Shaping a minibinder against an NlpC/P60 family protein

The surface that the binder covered was made largely of loops, with a helix face and a short stretch of strand beside them, and it mixed exposed hydrophobic side chains with acidic ones. It belonged to an NlpC/P60 family protein from the Terrabacteria group. All structures and outcomes here came from computation, not from laboratory measurement.

The target sequence was: MNVQETTNSQVSFSSKGAAIYQAALSQVGAIQDCTMLVTNALKSVGINYHDWPAGYMSLGTIVSASEAQPGDLIYYANGGMGLAHIAVYAGNGKAIHGGWLGNQTVVNSADIGSGAVYIRVK

The starting binder, 75 residues long, was: RLTVREAVERMFEFAPDPGQGSWYFDQPDIPPMQALLYDDGRLEIEVGKTGRLYRVRVASVDEAVRALEEIAAAQ

Backbone model:
């Protein structure tokens, strides 16, 4: 009988991701670019980090799109207009984006741009 | 829509001590650009269509606005 159905092994992946996801979701409606959204969300887990989108890949390990969970980061080599992009995965093919149409923070498709890489924050 | 100056003022508000402020410039009268302002006064600006990255050190809103406007005009 498995008595650890919601234990530390599963919860530790979910708990950092859950905090990051909730912190990103709470910013919907804020006017900011994509890096500010993610920087602010990472403060919820004690990470103070600000960089260009590719830099956020250093904060964790790559996971496949099929293994992605809410709170994982998504790096896009091209998120639009020739600029890289970073977002927070929200599950079910959705992501929380800053910098959307005039620097809006919105929930929209995770399947945008090109070169998407999912990152599990350590 | 914010002017370049208003956007820079937002970046400085985002980047208090120890600052980290950034803005995505997508206004129709300037090229698509993103800028990151760091707490030590480094301003990094990437132009989307070319991928060119410019680095300057700024001490004020005025200096940052001049840098952004000069880079935008050179595109």
């Amino acid at each position: 009988m498995n008595v650890q159905e919601t234990t530390n092994s599963q919860v530790s992946f979910s708990s950092k991701g859950a905090a990051i996801y909730q912190a990103a979701l709470s910013q919907v409606g804020a006017i900011q670019d994509c890096t500010m959204l993610v920087t602010n969300a990472l403060k919820s887990v004690g990470i103070n980090y600000h960089d260009w989108p590719a830099g956020y890949m250093s904060l964790g390990t790559i996971v496949s799109a099929s293994e992605a969970q809410p709170g994982d980061l998504i790096y896009y080599a091209n998120g639009g207009m020739g600029l890289a992009h970073i977002a927070v995965y929200a599950g079910n093919g959705k992501a929380i984006h800053g910098g959307w149409l005039g620097n809006q923070t919105v929930v929209n498709s995770a399947d945008i741009g090109s070169g998407a890489v999912y990152i599990r924050v350590k | 829509r914010l002017t370049v100056r208003e956007a820079v003022e937002r970046m400085f508000e985002f980047a208090p001590d120890p600052g980290q402020g950034s803005w995505y410039f997508d206004q129709p009268d300037i090229p698509p650009m993103q800028a990151l302002l760091y707490d030590d006064g480094r301003l990094e600006i990437e132009v989307g269509k070319t991928g060119r990255l410019y680095r300057v050190r700024v001490a004020s809103v005025d200096e940052a606005v001049r840098a952004l406007e000069e880079i935008a005009a050179a595109q």

At the outset, the binder's first strand ran across target His50, Asp33 and Asn103, while its other strands gathered around target Trp52. From its first helix, Phe14 rested against target Gln32 and Met36. Each trial made one or more swaps in the working design, the best one so far.

Trial 1 made the swap P18F in the binder's first helix, and predicted affinity increased. Proline had made no lasting contact, whereas phenylalanine lay against target Thr39, Lys43, Asn48 and His50. Its broad ring probably covered unused surface between the target's helix and strand. Binder Phe14 also reached His50, and the swap was kept.

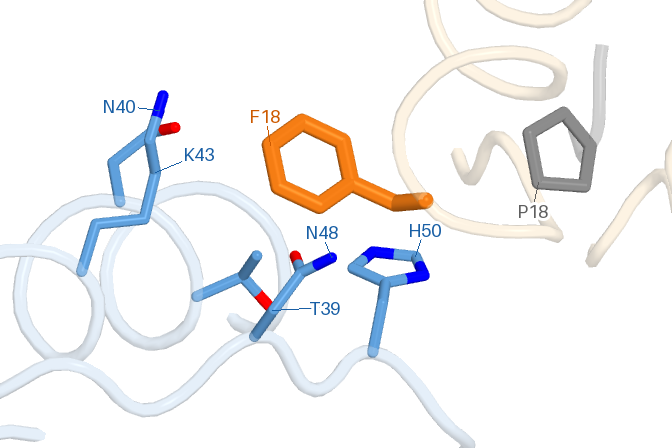
P18F near target Thr39, Lys43, Asn48 and His50, with the old binder laid onto the new pose, the old side chain gray, the new one orange and target residues blue. Each close-up shows one of several predicted models, with close polar atoms joined by dashes; the text follows the consensus of the predictions, so the two can differ.

In trial 2, Q20D in the first strand made predicted binding much weaker. Aspartate still touched target His50 and hydrogen-bonded to it, but glutamine's backbone-involving bonds with that residue were gone. A negative charge near target Asp51 may have added to the cost. Gln20 stayed.

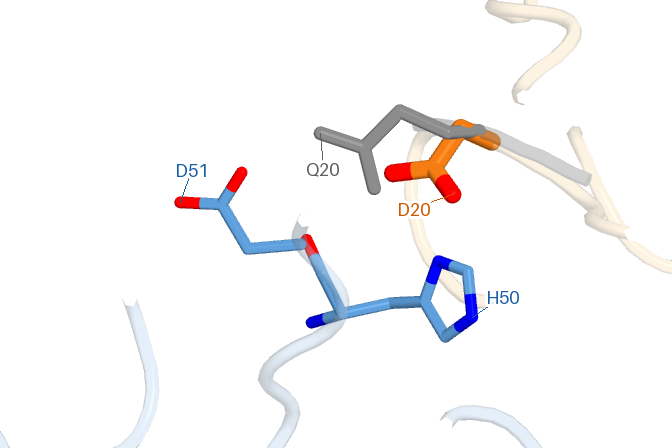
Q20D beside target His50 and Asp51.

Trial 3 tried Y24L, further along that strand, and predicted affinity was essentially unchanged. Leucine gave up tyrosine's contact with target Leu83 but retained Gly99 and the backbone hydrogen bond to Asn103, so the ring seemed dispensable. The working design kept Tyr24.

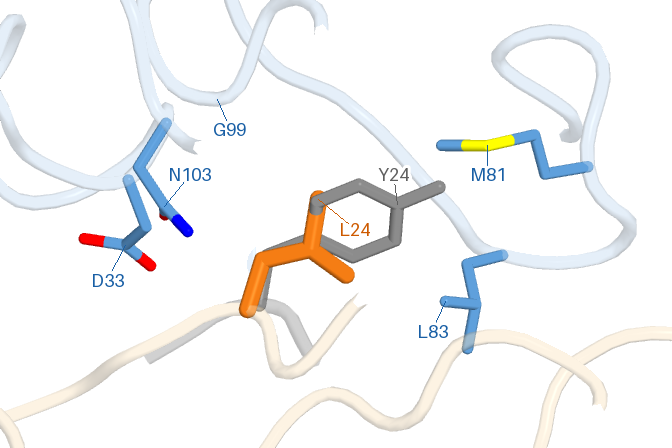
Y24L among target Leu83, Gly99 and Asn103.

Trial 4 paired F14K with F18Q, and predicted affinity was lower. Lys14 held only target Met36, while Gln18 touched Met36 and hydrogen-bonded to Asn40. Both positions lost Thr39 and His50, suggesting that flexible polar chains covered this patch poorly, though the blame could not be divided. Neither was kept.

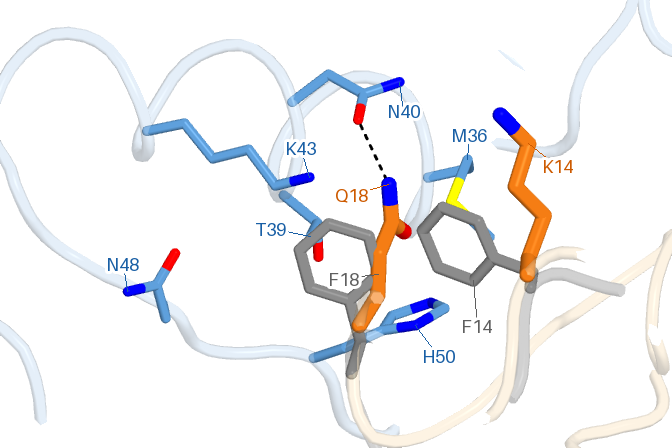
F14K and F18Q facing target Met36, Thr39, Asn40 and His50.

The swaps of trial 5, Q20N and W23K, were predicted to destabilize the complex greatly. The shorter Asn20 retained only part of glutamine's hold on target His50. Lys23 formed a salt bridge with target Asp33 but abandoned tryptophan's contacts with Ile31, Gln32 and Asn103. The new charge pair apparently could not repay those losses, and both swaps were dropped.

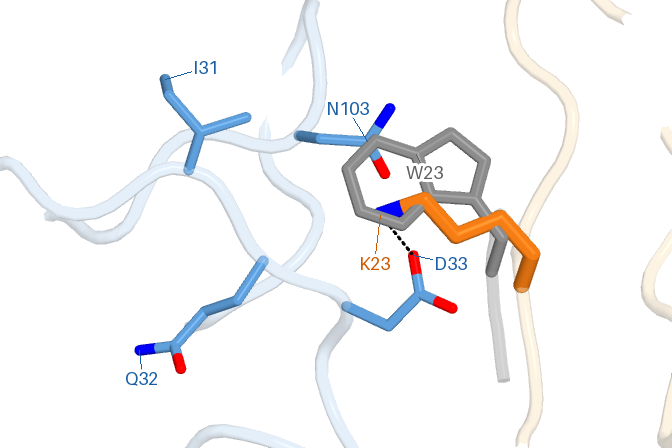
W23K with target Ile31, Gln32, Asp33 and Asn103.

With Y24T in trial 6, predicted binding was stronger. Threonine left target Leu83 and Gly99, and its backbone bonded to Asp33 instead of Asn103. Binder Arg1 and Leu2 engaged target Gly102 and Asn103, although binder Ser22 lost hydrogen bonds. Threonine suits strands, and the gain may have come from this wider resettling. Thr24 entered the working design.

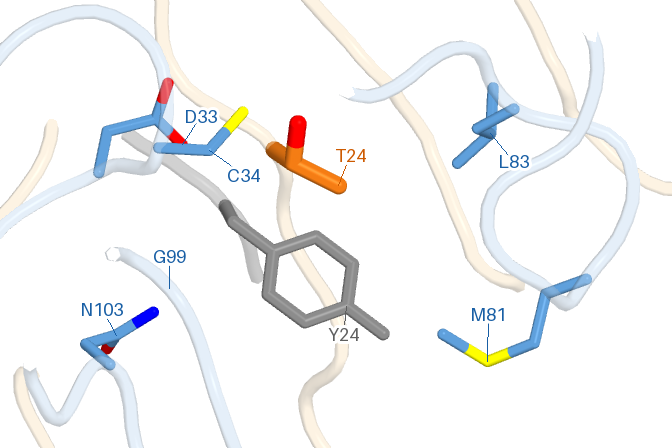
Y24T near target Asp33, Leu83, Gly99 and Asn103.

Trial 7 combined Q20R with the loop swap P32G, and predicted affinity rose. Arginine preserved the hydrogen bond to the backbone of target His50 and added a salt bridge with Asp51. Gly32 only grazed target Met81, where proline had rested. The charge pairing was the likelier benefit, but it was not tested alone. Both swaps were carried forward.

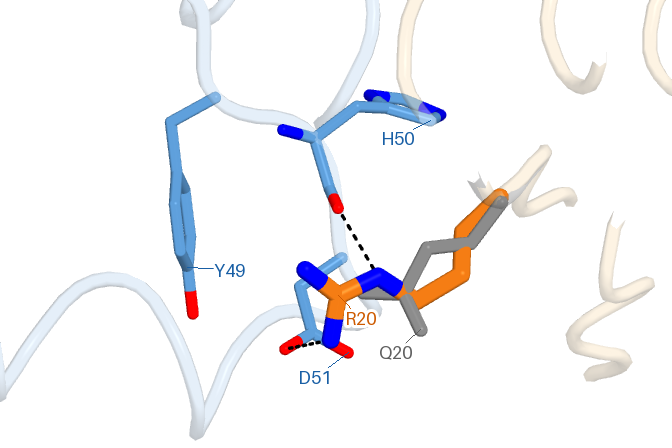
Q20R alongside target Tyr49, His50 and Asp51.

In trial 8, T24L sharply decreased predicted affinity. Leucine retained threonine's contacts with target Asp33 and Leu83 and added Met81, so its own contacts did not explain the fall. Elsewhere, binder Asp26, Gln34 and Leu53 lost touch with target Met81, Pro53 and Trp52, respectively, perhaps reflecting a shifted sheet. Thr24 remained.

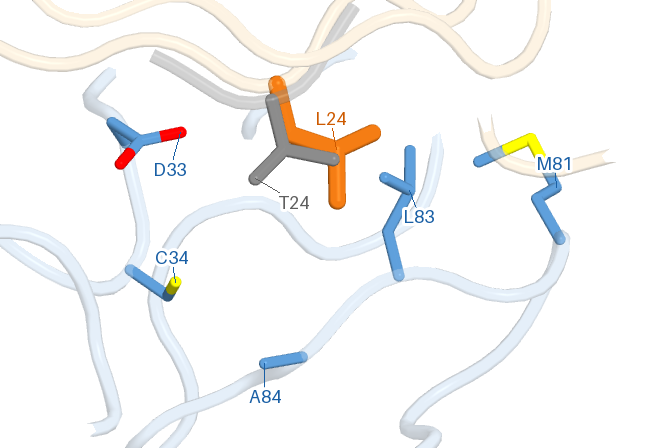
T24L next to target Asp33, Met81 and Leu83.

Trial 9 brought L2M, F18I, G21R and F25Y together, and predicted binding was far weaker. Met2 lost leucine's backbone bond to target Asn103, and Ile18 fell short of target Thr39 and Lys43. Binder positions 21 and 25 had little contact before or after. Thinner coverage of the target helix was one plausible cause, and the whole set was discarded.

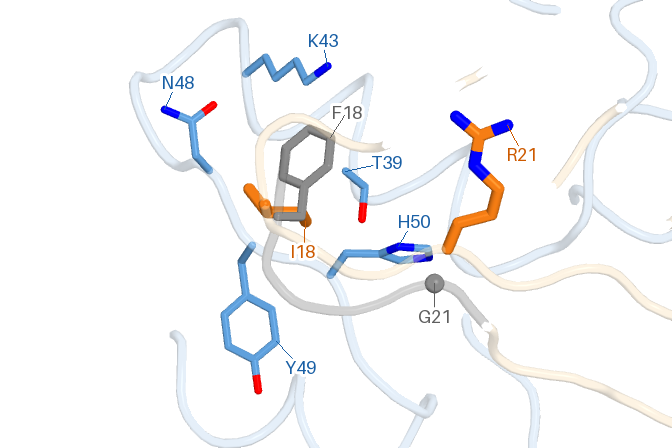
F18I and G21R with target Thr39, Lys43, Asn48 and His50.

For G21N and L36R in trial 10, predicted affinity was much lower. Asn21 settled against target His50, but Arg36, on the second strand, kept only Trp52 of leucine's partners and made no salt bridge with Asp51. Binder Phe14 and Phe18 also lost contacts. An opposite charge nearby evidently did not ensure pairing, and neither swap survived.

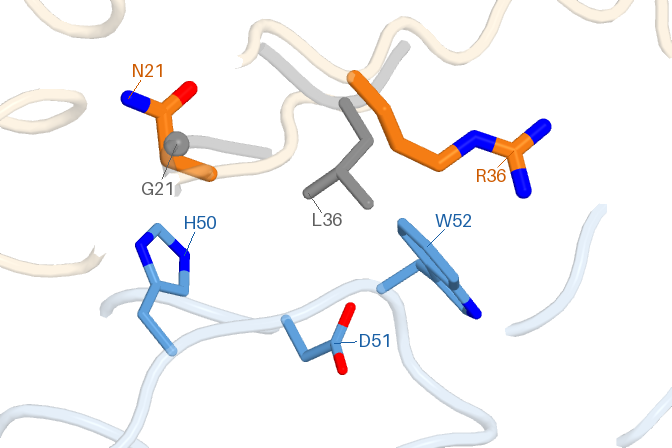
G21N and L36R around target His50, Asp51 and Trp52.

Trial 11 introduced P16K, S22K, T24L and G32P, which together were predicted to stabilize the complex. Lys22 retained serine's contacts with target Thr35, His50 and Trp52, reached Pro53 and formed a salt bridge with Asp33. The backbone of Leu24 bonded to both target Asp33 and Asn103. Leu24 and the restored Pro32 met target Met81, while Lys16 found no regular partner.

Lysine's long chain and charged tip looked well suited to position 22, though no swap could be credited alone. All four were kept, including the leucine that had fared badly in trial 8; its new neighbours may have accommodated it or outweighed its cost.

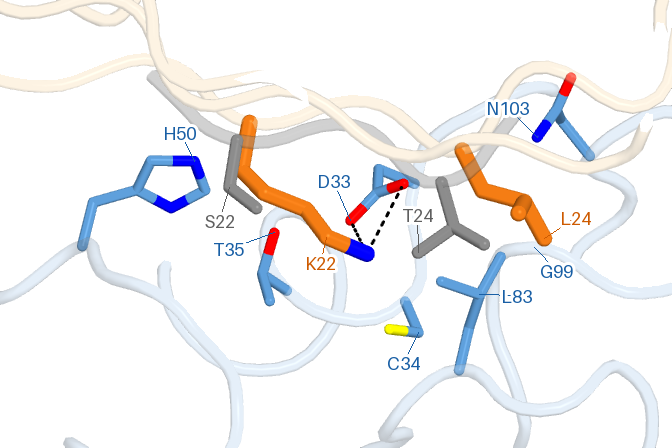
S22K and T24L among target Asp33, Thr35, His50 and Asn103.

Trial 12, F14E, left predicted affinity about where it was. Glutamate still lay against target Met36 and His50, though not Thr39, and binder Phe18 extended to Met36. That compensation may explain why the ring at position 14 was hardly missed. The working design retained Phe14.

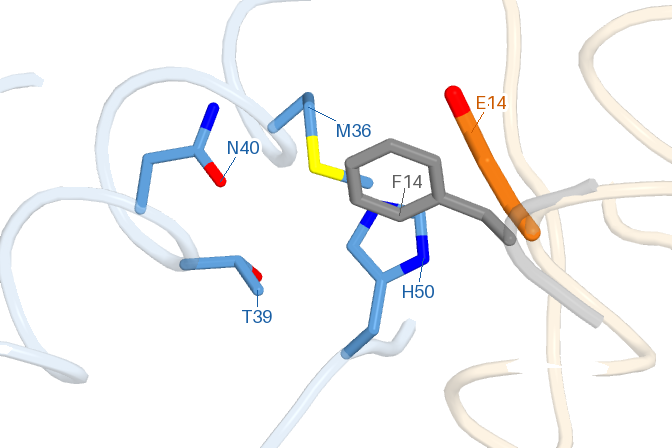
F14E facing target Met36, Thr39 and His50.

After F18V in trial 13, predicted binding was weaker. Valine touched only target His50, giving up Thr39, Lys43 and Asn48, and a new salt bridge from binder Asp17 to Lys43 did not make up the difference. This single swap suggested that the ring's reach mattered. Phe18 stayed.

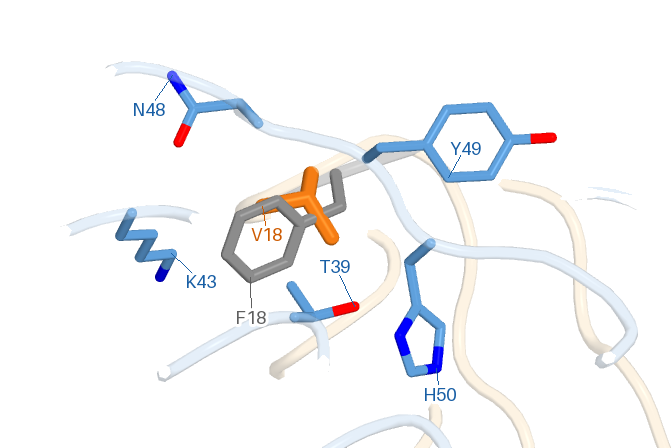
F18V near target Thr39, Lys43, Asn48 and His50.

Trial 14 joined F14G to E46F, and predicted affinity decreased steeply. Gly14 lost all of phenylalanine's target contacts, while Phe46, on the third strand, added target Trp52 to glutamate's contact with Leu83. Glycine may have left a gap or loosened the helix, but the new ring could also have been responsible. Both were rejected.

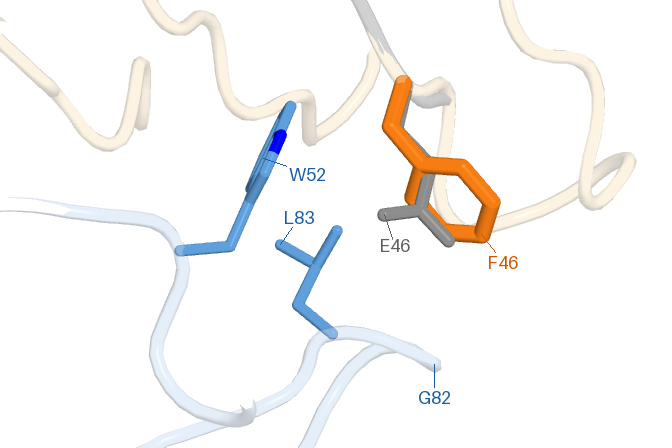
E46F beside target Trp52, Gly82 and Leu83.

In trial 15, R20F and E46D were predicted to destabilize the complex severely. Phe20 leaned on target His50 but lacked arginine's bond to that backbone and its salt bridge with Asp51. Since Asp46 preserved the contact with target Leu83, the lost polar links seemed the likelier cause. The working design did not change.

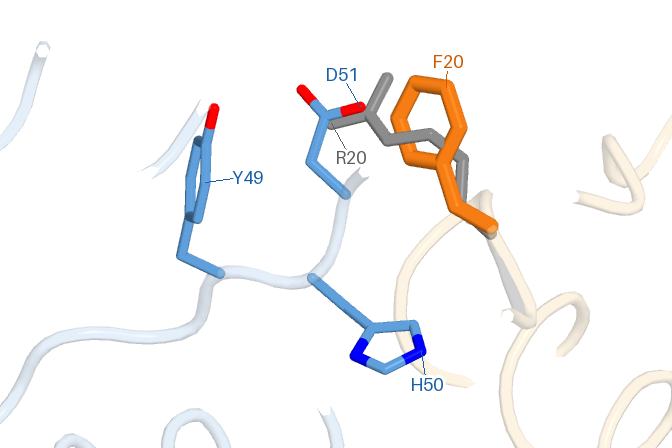
R20F with target Tyr49, His50 and Asp51.

Trial 16 made L36E, and predicted affinity fell. Like leucine, glutamate touched target Asp51 and Trp52, and it even hydrogen-bonded to the Trp52 backbone. However, it brought a negative charge close to Asp51, and repulsion probably outweighed that bond. Binder Arg20 also lost its bond to target His50. Leu36 was retained.

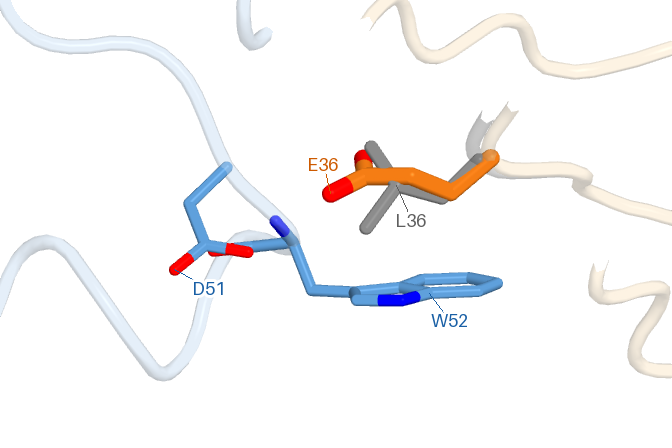
L36E next to target Asp51 and Trp52.

With R10Y in trial 17, predicted binding held steady. On the first helix, arginine's hydrogen bond to the backbone of target Ile31 gave way to tyrosine's contact with Met36. This looked like an even exchange, and it was not adopted.

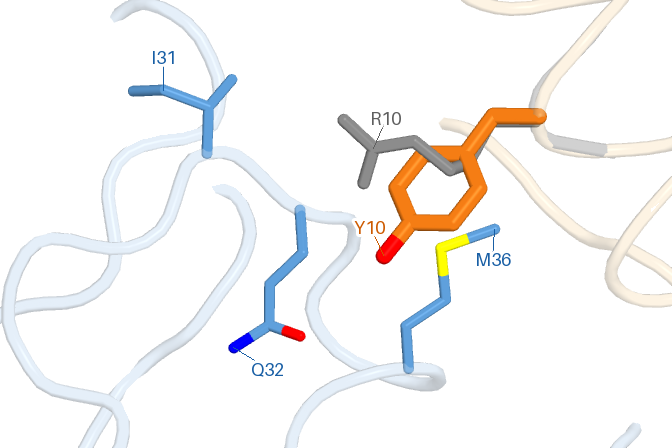
R10Y near target Ile31, Gln32 and Met36.

Trial 18 tested W23R, and predicted affinity was far lower. Tryptophan had spread across target Gln32, Asp33, Met36 and Asn103, hydrogen-bonding to the last, whereas arginine only brushed this area. Binder Leu2, Arg10 and Phe14 lost contacts too, suggesting that the large ring helped seat the surrounding interface. Trp23 stayed.

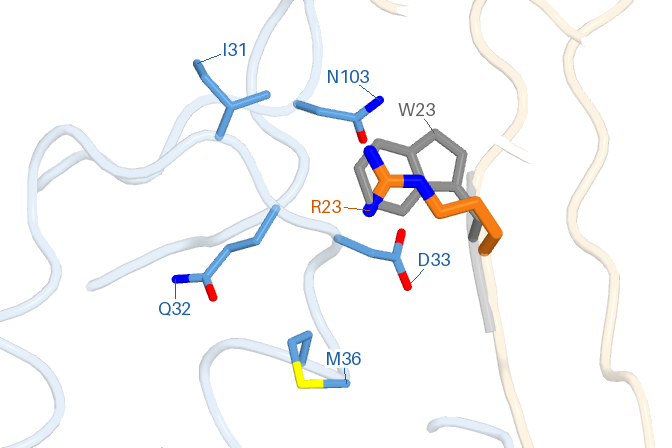
W23R among target Gln32, Asp33, Met36 and Asn103.

In trial 19, D26L and E44W made predicted binding weaker. Leu26, in a loop, traded aspartate's hydrogen bond to the backbone of target Gly102 for contact with Met81. Trp44, on the third strand, scarcely reached target Trp52, to which glutamate had hydrogen-bonded. Hydrophobic bulk seemed a poor substitute for this pair of bonds, and neither swap was kept.

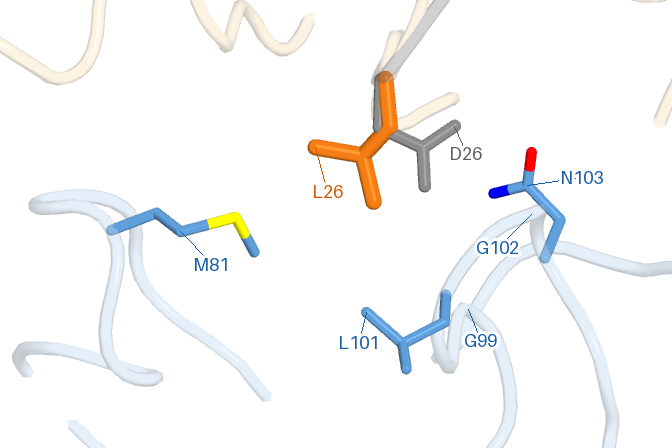
D26L beside target Met81 and Gly102.

The best design overall came from trial 11, with much higher predicted affinity than the start. It differed by P16K, P18F, Q20R, S22K and Y24L, position 32 having returned to proline.

Its sequence was: RLTVREAVERMFEFAKDFGRGKWLFDQPDIPPMQALLYDDGRLEIEVGKTGRLYRVRVASVDEAVRALEEIAAAQ

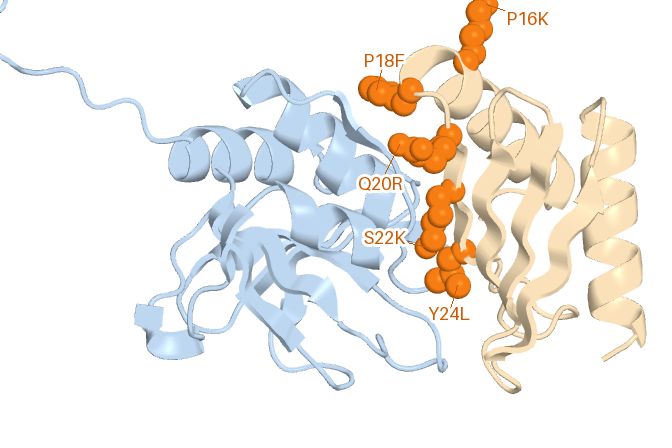
The whole final complex, with the target pale blue, the binder pale orange and side chains that differ from the start as orange spheres.

The predictions favored large aromatic side chains at two binder positions: Phe18, spanning target Thr39, Lys43, Asn48 and His50, and Trp23, over target Gln32, Asp33, Met36 and Asn103. Single swaps supported both. They also favored designs with long positive side chains at binder positions 20 and 22, paired with target Asp51 and Asp33, although each arrived with other swaps.

Binder position 24 made backbone hydrogen bonds in every variant, and its preferred side chain seemed to depend on context. Leucine suited position 36 against target Asp51 and Trp52, and the favored design retained the hydrogen bonds of binder Asp26 and Glu44. Positions 10 and 14 each tolerated a very different residue. The predictions argued against acidic residues at binder positions 20 and 36, near target Asp51, against a small side chain at 18, and against exchanging the ring at 23 for a flexible positive chain.